# Nanobody substitutions against a DUF2513 protein

The target is a DUF2513 domain-containing protein from a Dehalococcoidia bacterium: MKRDLDLMREIMLDLENRPHYKGSLKIYNSTPTDLELMHGVELSQEDTCNASPEKYHNALLLHDAEFIKENYHFAGVRRASNTEIYISRLTNSGHDFLDSIRDDGILSKVKTRLLAVGGEASLEVIRALATSLIKQQLGID

The starting nanobody, numbered sequentially along its chain, is: QVQLQESGGGLVQAGGSLRLSCAASGNILSRGVAGWYRQAPGKEREFVAAIITASNIKYADSVKGRFTISRDNAKNTVYLQMNSLKPEDTAVYYCASGVKKYWGQGTQVTVSS

Computed backbone of the complex, before any changes:
């Protein structure tokens, strides 16, 4: 599974806009079809959108970078079985990262720069690059 | 439809203070990039201050230590506190949101000697 900045931004935007009453954001390491078969019930629209091995992998990358916090009730057990992640909130650094890639134009330029150097960089390097591109466009030295 | 509205401009003596406000009809000022620019007569529009992220605020060298940008997310409003004003600060001040995506109409600041 590869890093996907569009999926990361989607996850973080969902967390930022999530009403308190919905509780943790759940992302499943399975397709909607497989998850329905496992649970024996039809999925909600939210669970359908969040049943994705690729989205799950990108949520783990956000967690590794400390940009999201897991719900402590379910942490460890569910991830040890590699089935799902429960996310309670963005961290302060997660908010900063989201802000750096929120603009579609900036994210597009980040992707272009990453392709030019082989596509690999840590999320902290990506945040710094995005911030530098923002500064250039704002006219900041 | 997104609209930015600046206020708080006016005439002030050198050494004085003004506080500019920028309000938006949408949530565009409560998150992401927000900033202030200014344009003096016969000059190009120049950067003054920006909130790039919650933890990353930048100022033009000419205003560092005198101007403070801040944001009130509850009011969807961005402020520019301008202290120790100088005649060279005379300009139309513009609020911007996003990466120069949305602009206000501008508010005149005039600093007399």
């Amino acid at each position: 599974m590869k890093r996907d900045l569009d999926l990361m931004r989607e996850i973080m935007l969902d967390l930022e806009n999530r009403p308190h009453y919905k509780g943790s954001l759940k992302i499943y390491n399975s397709t909607p079809t497989d998850l329905e078969l496992m649970h024996g019930v039809e999925l909600s629209q939210e669970d359908t959108c969040n049943a994705s091995p690729e989205k799950y992998h990108n949520a783990l990358l956000l967690h590794d970078a400390e940009f999201i916090k897991e719900n402590y009730h379910f942490a460890g057990v569910r991830r040890a079985s590699n089935t799902e992640i429960y996310i309670s909130r963005l961290t302060n650094s997660g908010h900063d990262f989201l802000d750096s890639i929120r603009d579609d134009g900036i994210l597009s330029k980040v992707k272009t720069r990453l392709l030019a150097v082989g596509g690999e960089a840590s999320l902290e390097v990506i945040r710094a690059l995005a911030t530098s591109l923002i500064k250039q466009q704002l006219g900041i030295d | 439809q997104v609209q930015l509205q600046e206020s708080g401009g006016g005439l002030v003596q050198a050494g004085g203070s003004l506080r500019l406000s920028c309000a938006a009809s949408g949530n565009i000022l409560s998150r992401g990039v927000a900033g202030w620019y200014r344009q003096a007569p016969g000059k190009e529009r120049e950067f003054v201050a920006a909130i790039i992220t919650a933890s990353n605020i930048k100022y033009a060298d000419s205003v560092k230590g005198r101007f403070t940008i801040s944001r009130d997310n509850a009011k969807n409003t961005v402020y520019l506190q301008m202290n120790s004003l100088k005649p060279e600060d005379t300009a139309v001040y513009y609020c911007a949101s996003g990466v120069k995506k949305y602009w206000g109409q501008g508010t005149q600041v005039t600093v007399s000697s």

All structures and binding outcomes here are computer predictions, not measurements.

## 1. Thr53Trp

The starting nanobody is the first reference, the design each candidate is built on and compared with. Its CDR2 residue Thr53 rests against Asp96 and Asp99 on a target helix. Honestly, the Thr53Trp mutant looks like a large step backward in predicted binding. No reliable pose emerges, perhaps because the indole is too bulky for this spot.

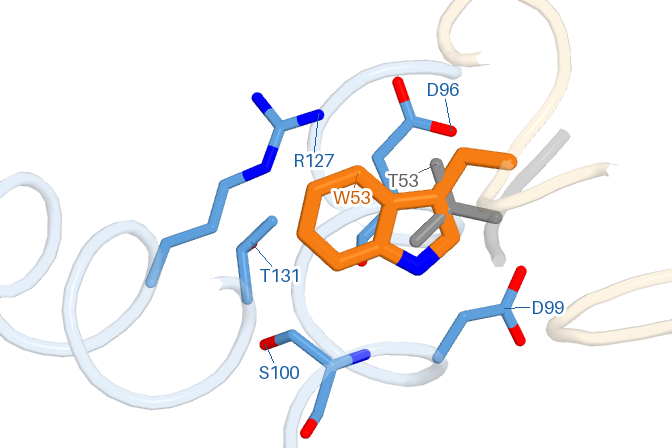
Thr53Trp beside target Asp96 and Asp99, with the old side chain gray, the new one orange and target residues blue. Each close-up shows one of several predicted models, with close polar atoms joined by dashes; a bond that most other predictions lack is treated as absent in the text.

## 2. Thr53Arg+Val99Ser

Thr53 changes along with CDR3's Val99, which lies against target Asp103, Gln137 and Leu138. Predicted affinity goes down sharply, and the binder cannot be placed with confidence. Crowding by arginine or loss of valine's nonpolar surface could each be responsible.

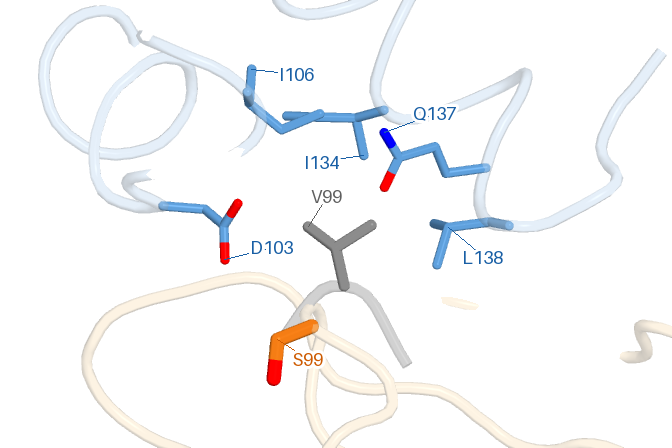
Val99Ser laid onto the reference pose, near target Asp103, Gln137 and Leu138.

## 3. Gly32Asn

Gly32, in CDR1, only grazes target Asp99 and Arg102. Should the binder carry Gly32Asn, its affinity is expected to fall steeply. The pose becomes uncertain, which suggests that the loop needs glycine's small size or backbone freedom.

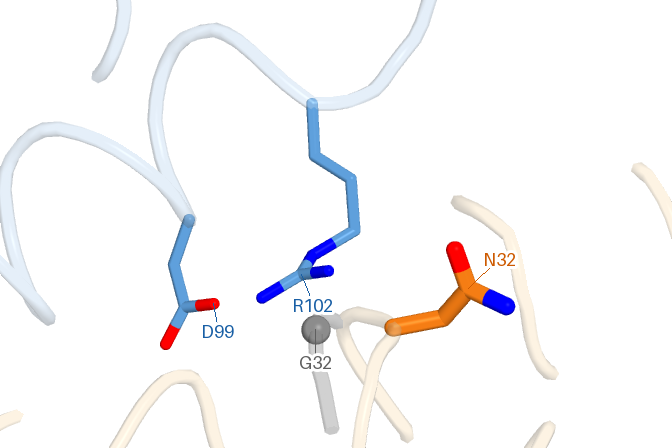
Gly32Asn laid onto the reference pose, near target Asp99 and Arg102.

## 4. Val33Trp

CDR1's Val33 meets the target's hydrophobic Ile134 and Leu138. Modelled binding by the Val33Trp variant trails far behind that of the reference. There is no dependable pose: tryptophan is hydrophobic too, but probably too large to fit.

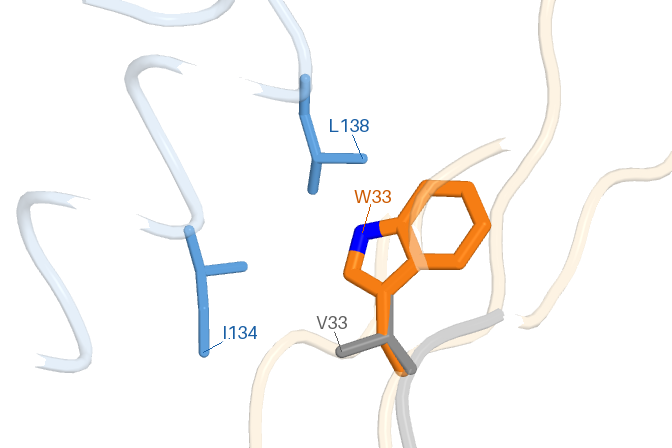
Val33Trp beside target Ile134 and Leu138.

## 5. Ala54His+Lys58Glu

In CDR2, Ala54 hydrogen-bonds through its backbone to target Asp96, while Lys58 touches target Ile140 and the like-charged Lys135. The pair likely favors complex formation in the model and becomes the reference. His54 keeps the backbone bond, and Glu58 keeps the packing while forming a salt bridge with Lys135. Turning repulsion into attraction is a plausible cause, though neither substitution is tested alone.

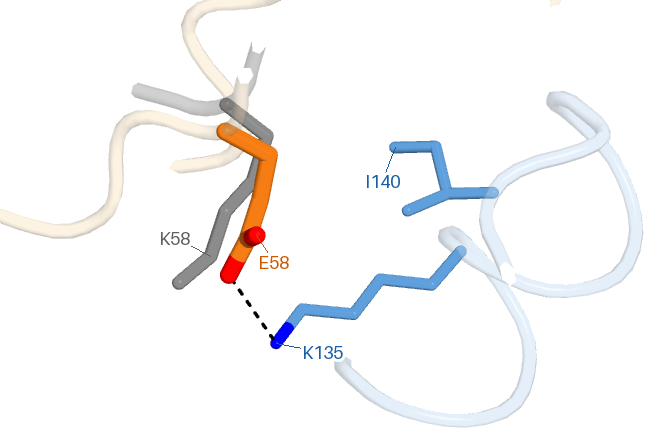
Lys58Glu beside target Lys135 and Ile140.

## 6. Gly98Arg+Lys101Thr

Neither CDR3 residue touches the target consistently. With Gly98Arg+Lys101Thr, the binder may well bind just as before, by prediction, so the reference stands. Arg98 only brushes target Leu138 and Thr101 makes no lasting contact, although the binder's His54 now meets target His95. Both substituted positions seem peripheral in this design.

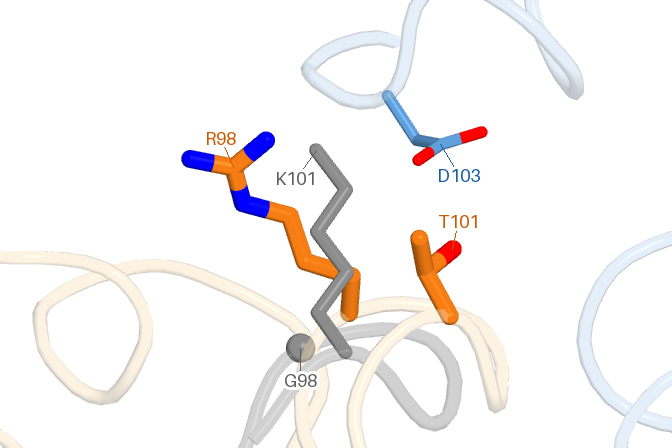
Gly98Arg+Lys101Thr near target Asp103.

## 7. Gly32Tyr+Val99Gly

Gly32 skims target Asp99 and Arg102, and Val99 sits against target Asp103 and Gln137. This mutant looks like a step backward in computed binding and is dropped. Tyr32 scarcely reaches target Asp103, and Gly99 only brushes Gln137 and Leu138. Lost valine packing and a disturbed CDR1 are both possible causes.

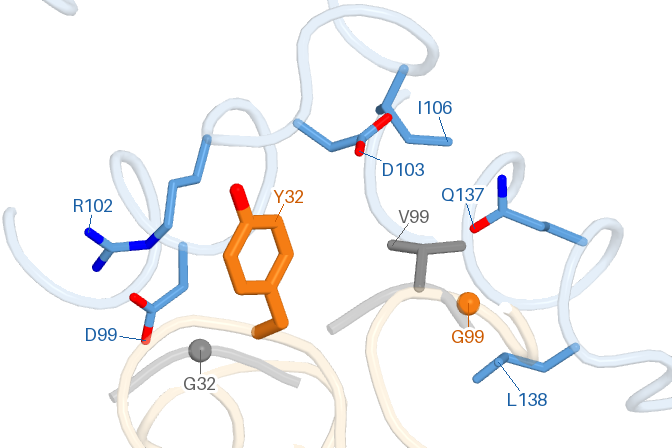
Gly32Tyr+Val99Gly near target Asp99, Arg102, Asp103 and Gln137.

## 8. Glu58Lys+Val99Asn

Glu58 holds the salt bridge to target Lys135, and Val99 contacts target Asp103 and Gln137. Predicted affinity for the variant goes down. The restored Lys58 touches only target Ile140, and Asn99 hardly meets Gln137. New contacts elsewhere, including a hydrogen bond from His54 to target Asn92, apparently cannot offset the lost bridge and packing.

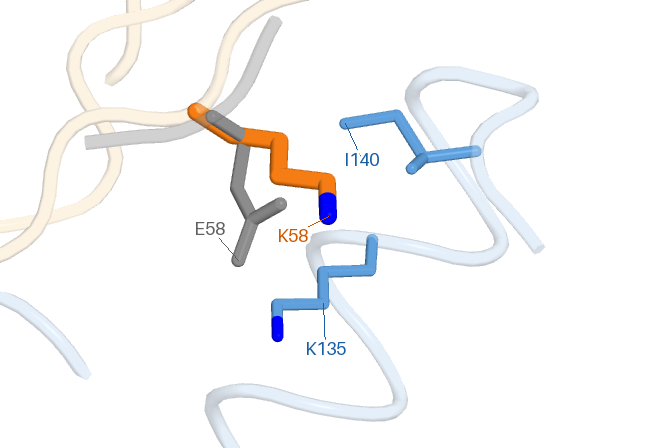
Glu58Lys beside target Lys135 and Ile140.

## 9. Lys101Tyr

The binder's Lys101 has no persistent partner on the target. Should the binder carry Lys101Tyr, its affinity is predicted to hold steady, so the lysine stays. Tyr101 just grazes target Gln137, while Val99 gains packing on Ile134 and a backbone hydrogen bond to Gln137. The lysine seems to have little to lose here.

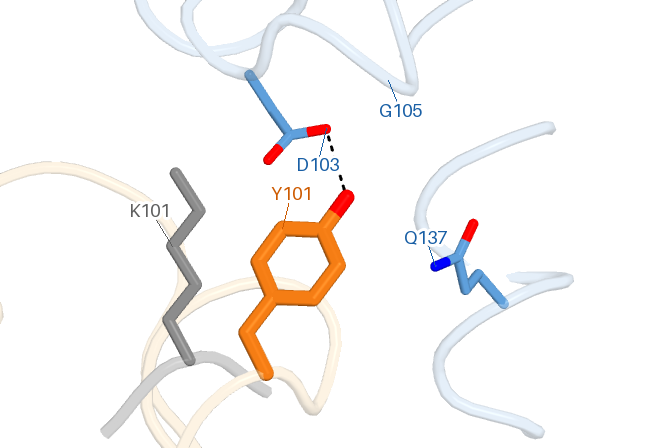
Lys101Tyr near target Asp103 and Gln137.

## 10. Val33Asn

Val33 still lies against target Ile134 and Leu138. Computed binding by the Val33Asn variant surpasses that of the reference, which it replaces. Asn33 itself makes no stable contact. The binder's Gly32 gains a backbone hydrogen bond to target Asp99, His54 meets target His95, and Lys100 bonds to the backbone of target Leu138 as framework Tyr37 lets go of it. A compact polar residue may let the loops settle differently.

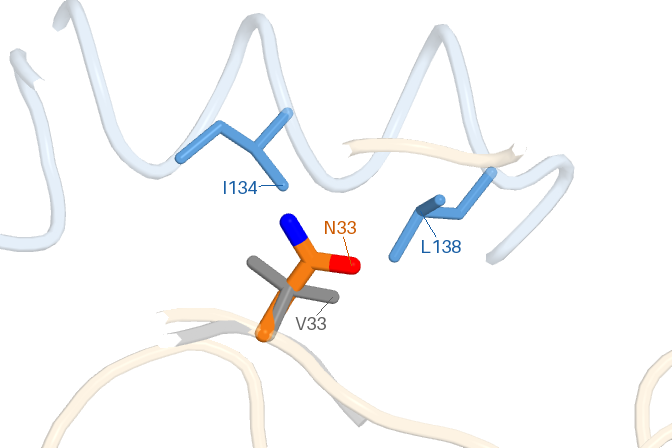
Val33Asn beside target Ile134 and Leu138.

## 11. Leu29Ser

Leu29, in CDR1, makes no sustained contact with the target. Leu29Ser likely favors the modelled complex and is carried forward as the reference. Ser29 also stays clear of the target, so the effect is presumably indirect. Framework Arg71 gains a salt bridge with target Asp99, and Val99 packs on target Ile134. Meanwhile, hydrogen bonds from Arg31 and Gly32 disappear, as does Glu58's contact with target Ile140.

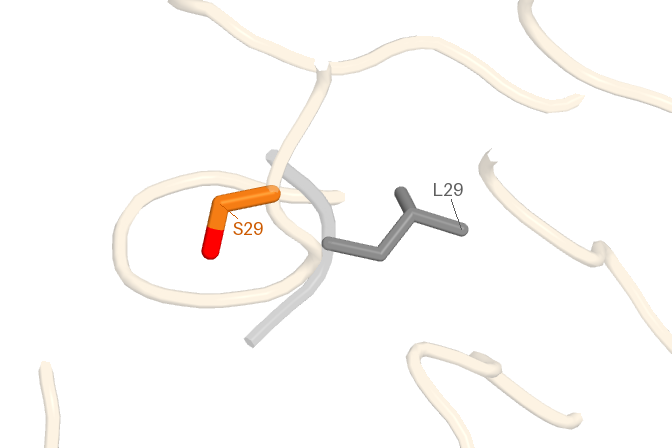
Leu29Ser with the old binder laid onto the new pose, and no target residue close enough to draw.

## 12. Thr53Ile

Thr53 now hydrogen-bonds to target Asp96 and nestles against Asp96, Asp99 and Ser100. With Thr53Ile, the binder is predicted to bind far less avidly. Ile53 lies instead against target Ser100, Thr131 and Ile134. The binder's Arg31 leaves target Glu16 for the two aspartates, and His54 loses target Asn92 and His95. Threonine's small size and hydroxyl both appear to help seat CDR2.

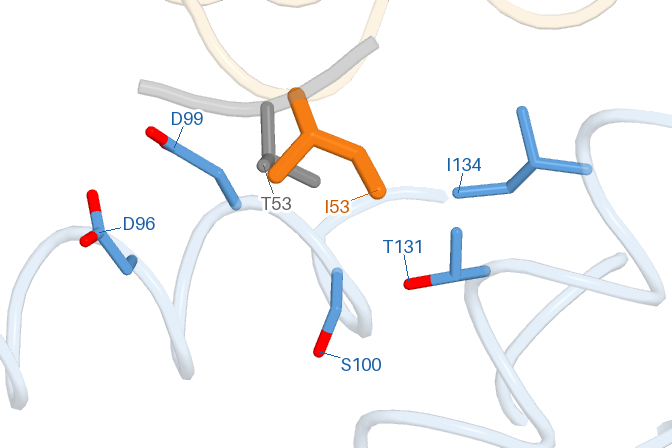
Thr53Ile among target Asp96, Asp99, Ser100, Thr131 and Ile134.

## 13. Gly32Arg+Ser55Leu

Gly32 lightly touches target Asp99 and Arg102, while CDR2's Ser55 hydrogen-bonds to target Asn92 and Asp96. The mutant looks like a setback for predicted binding and is not kept. Arg32 only skims the like-charged Arg102. Leu55 retains a backbone bond to Asp96 but cannot make serine's side-chain bonds, and Thr53 and His54 also lose contacts with that aspartate. A thinner polar network may explain the decline, though Arg32 could contribute.

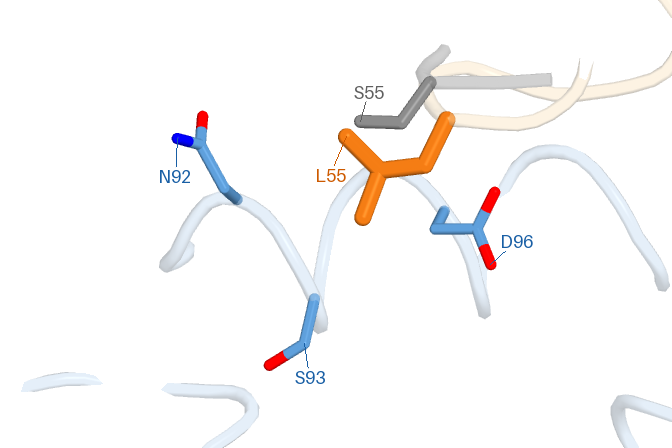
Ser55Leu beside target Asn92 and Asp96.

## 14. Lys101Tyr

In the current reference, Lys101 forms a salt bridge with target Asp103. Predicted affinity for the Lys101Tyr variant drops sharply. Tyr101 merely brushes target Gln137, Val99 loses its packing on Ile134 and Leu138, and Lys100 loses its bond to the Leu138 backbone. The substitution that was neutral in candidate 9 is now costly, probably because the lysine has since acquired a partner.

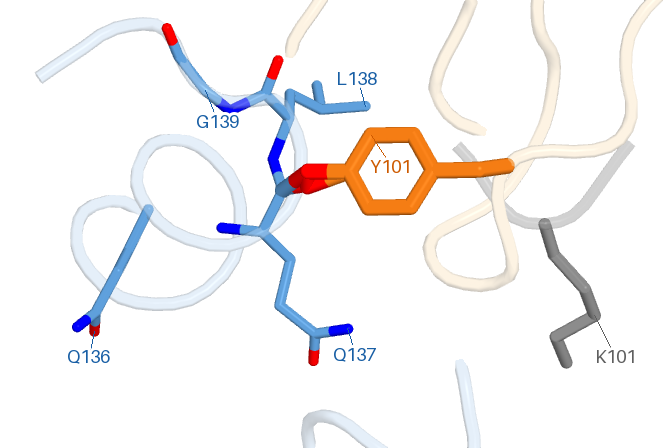
Lys101Tyr with the old binder laid onto the new pose, near target Gln137 and Leu138.

## 15. Ala50Ile

Ala50, in CDR2, makes only slight contact with target Leu138. Should the binder carry Ala50Ile, its affinity is expected to fall. Ile50 does pack against target Leu138 and Ile140, but Glu58 no longer packs against target Lys135. The added bulk may displace a more useful neighboring contact.

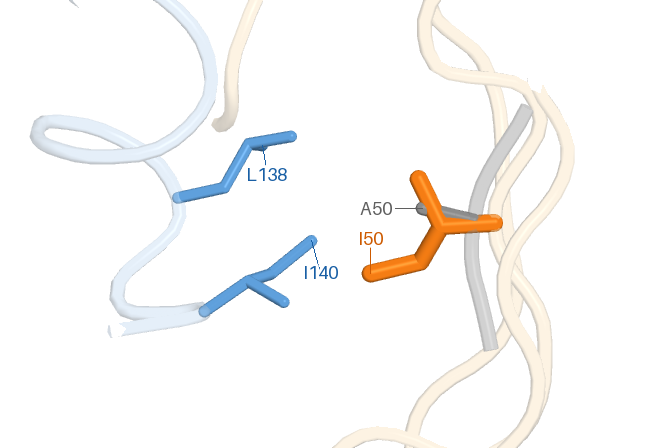
Ala50Ile beside target Leu138 and Ile140.

## 16. Arg31Asp

CDR1's Arg31 rests against target Glu16. Modelled binding by the Arg31Asp variant falls far short of the reference. Asp31 puts a negative charge near that glutamate, and both the Arg71 bridge to target Asp99 and Val99's contact with target Ile134 vanish. Repulsion plausibly unsettles the wider interface.

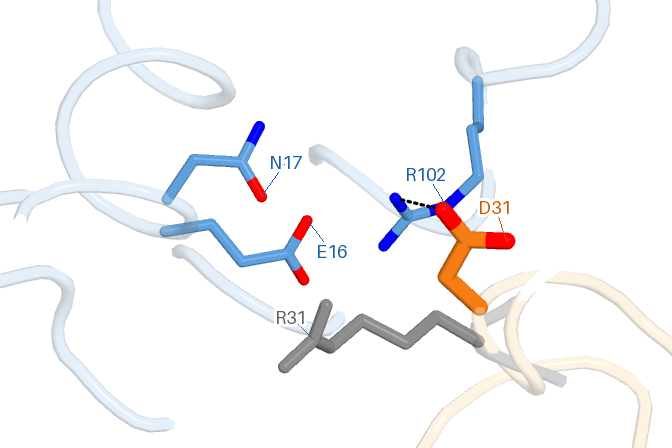
Arg31Asp near target Glu16, Asn17 and Arg102.

## 17. Thr53Lys+Asn56Lys

Thr53 is hydrogen-bonded to target Asp96, while CDR2's Asn56 only grazes target Asp96, Thr131 and Lys135. The pair likely disfavors the predicted complex strongly, and no trustworthy pose emerges. The cause is not isolated, but every replacement of Thr53 fares badly, and Lys56 could also repel target Lys135.

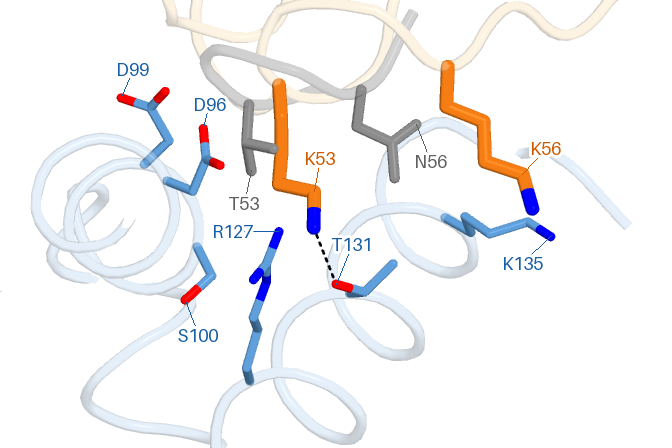
Thr53Lys+Asn56Lys near target Asp96, Asp99, Thr131 and Lys135.

## The resulting design

The best design is candidate 11, which carries Leu29Ser+Val33Asn+Ala54His+Lys58Glu. It is predicted to bind far better than the start, with a confidently modelled interface.

Its sequence is: QVQLQESGGGLVQAGGSLRLSCAASGNISSRGNAGWYRQAPGKEREFVAAIITHSNIEYADSVKGRFTISRDNAKNTVYLQMNSLKPEDTAVYYCASGVKKYWGQGTQVTVSS

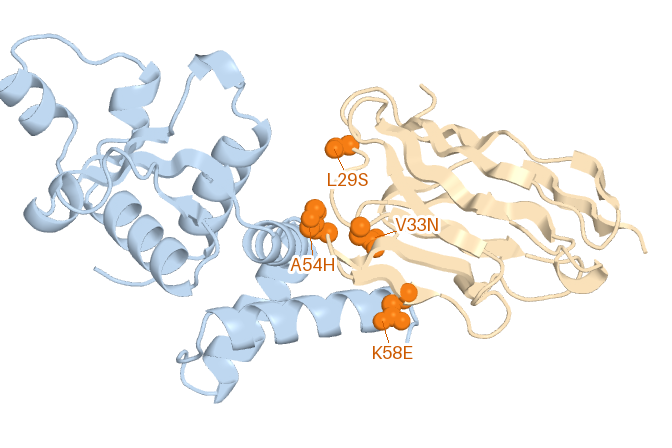
The final complex, with the target pale blue, the binder pale orange and side chains that differ from the start as orange spheres.

## What this target wants

Along the target helix bearing Asn92, His95, Asp96 and Asp99, the predictions favor closely fitting polar groups. The binder's Thr53, His54 and Ser55 supply side-chain and backbone hydrogen bonds, with Thr53 tolerating none of the larger residues tried.

They also favor complementary charges: binder Arg31 by target Glu16, Arg71 with Asp99, Glu58 with Lys135, and Lys101 with Asp103. Arg71 is never varied, and Glu58 changes only alongside another substitution, so their individual worth is inferred.

At target Ile134, Leu138 and Ile140, the modelled interface uses nonpolar packing from the binder's Val99, Ile52 and Phe47, with Lys100 bonding to the Leu138 backbone. Extra bulk nearby does not help: alanine beats isoleucine at binder position 50, and asparagine beats valine at 33, where tryptophan does far worse. In CDR1, the predictions also prefer Gly32 and Ser29.

They argue against enlarging binder positions 32 and 53, placing an acid at 31, or giving up Val99, though that residue is only replaced in pairs. An apparently idle position deserves rechecking after each accepted substitution, since it can join the interface as Lys101 does.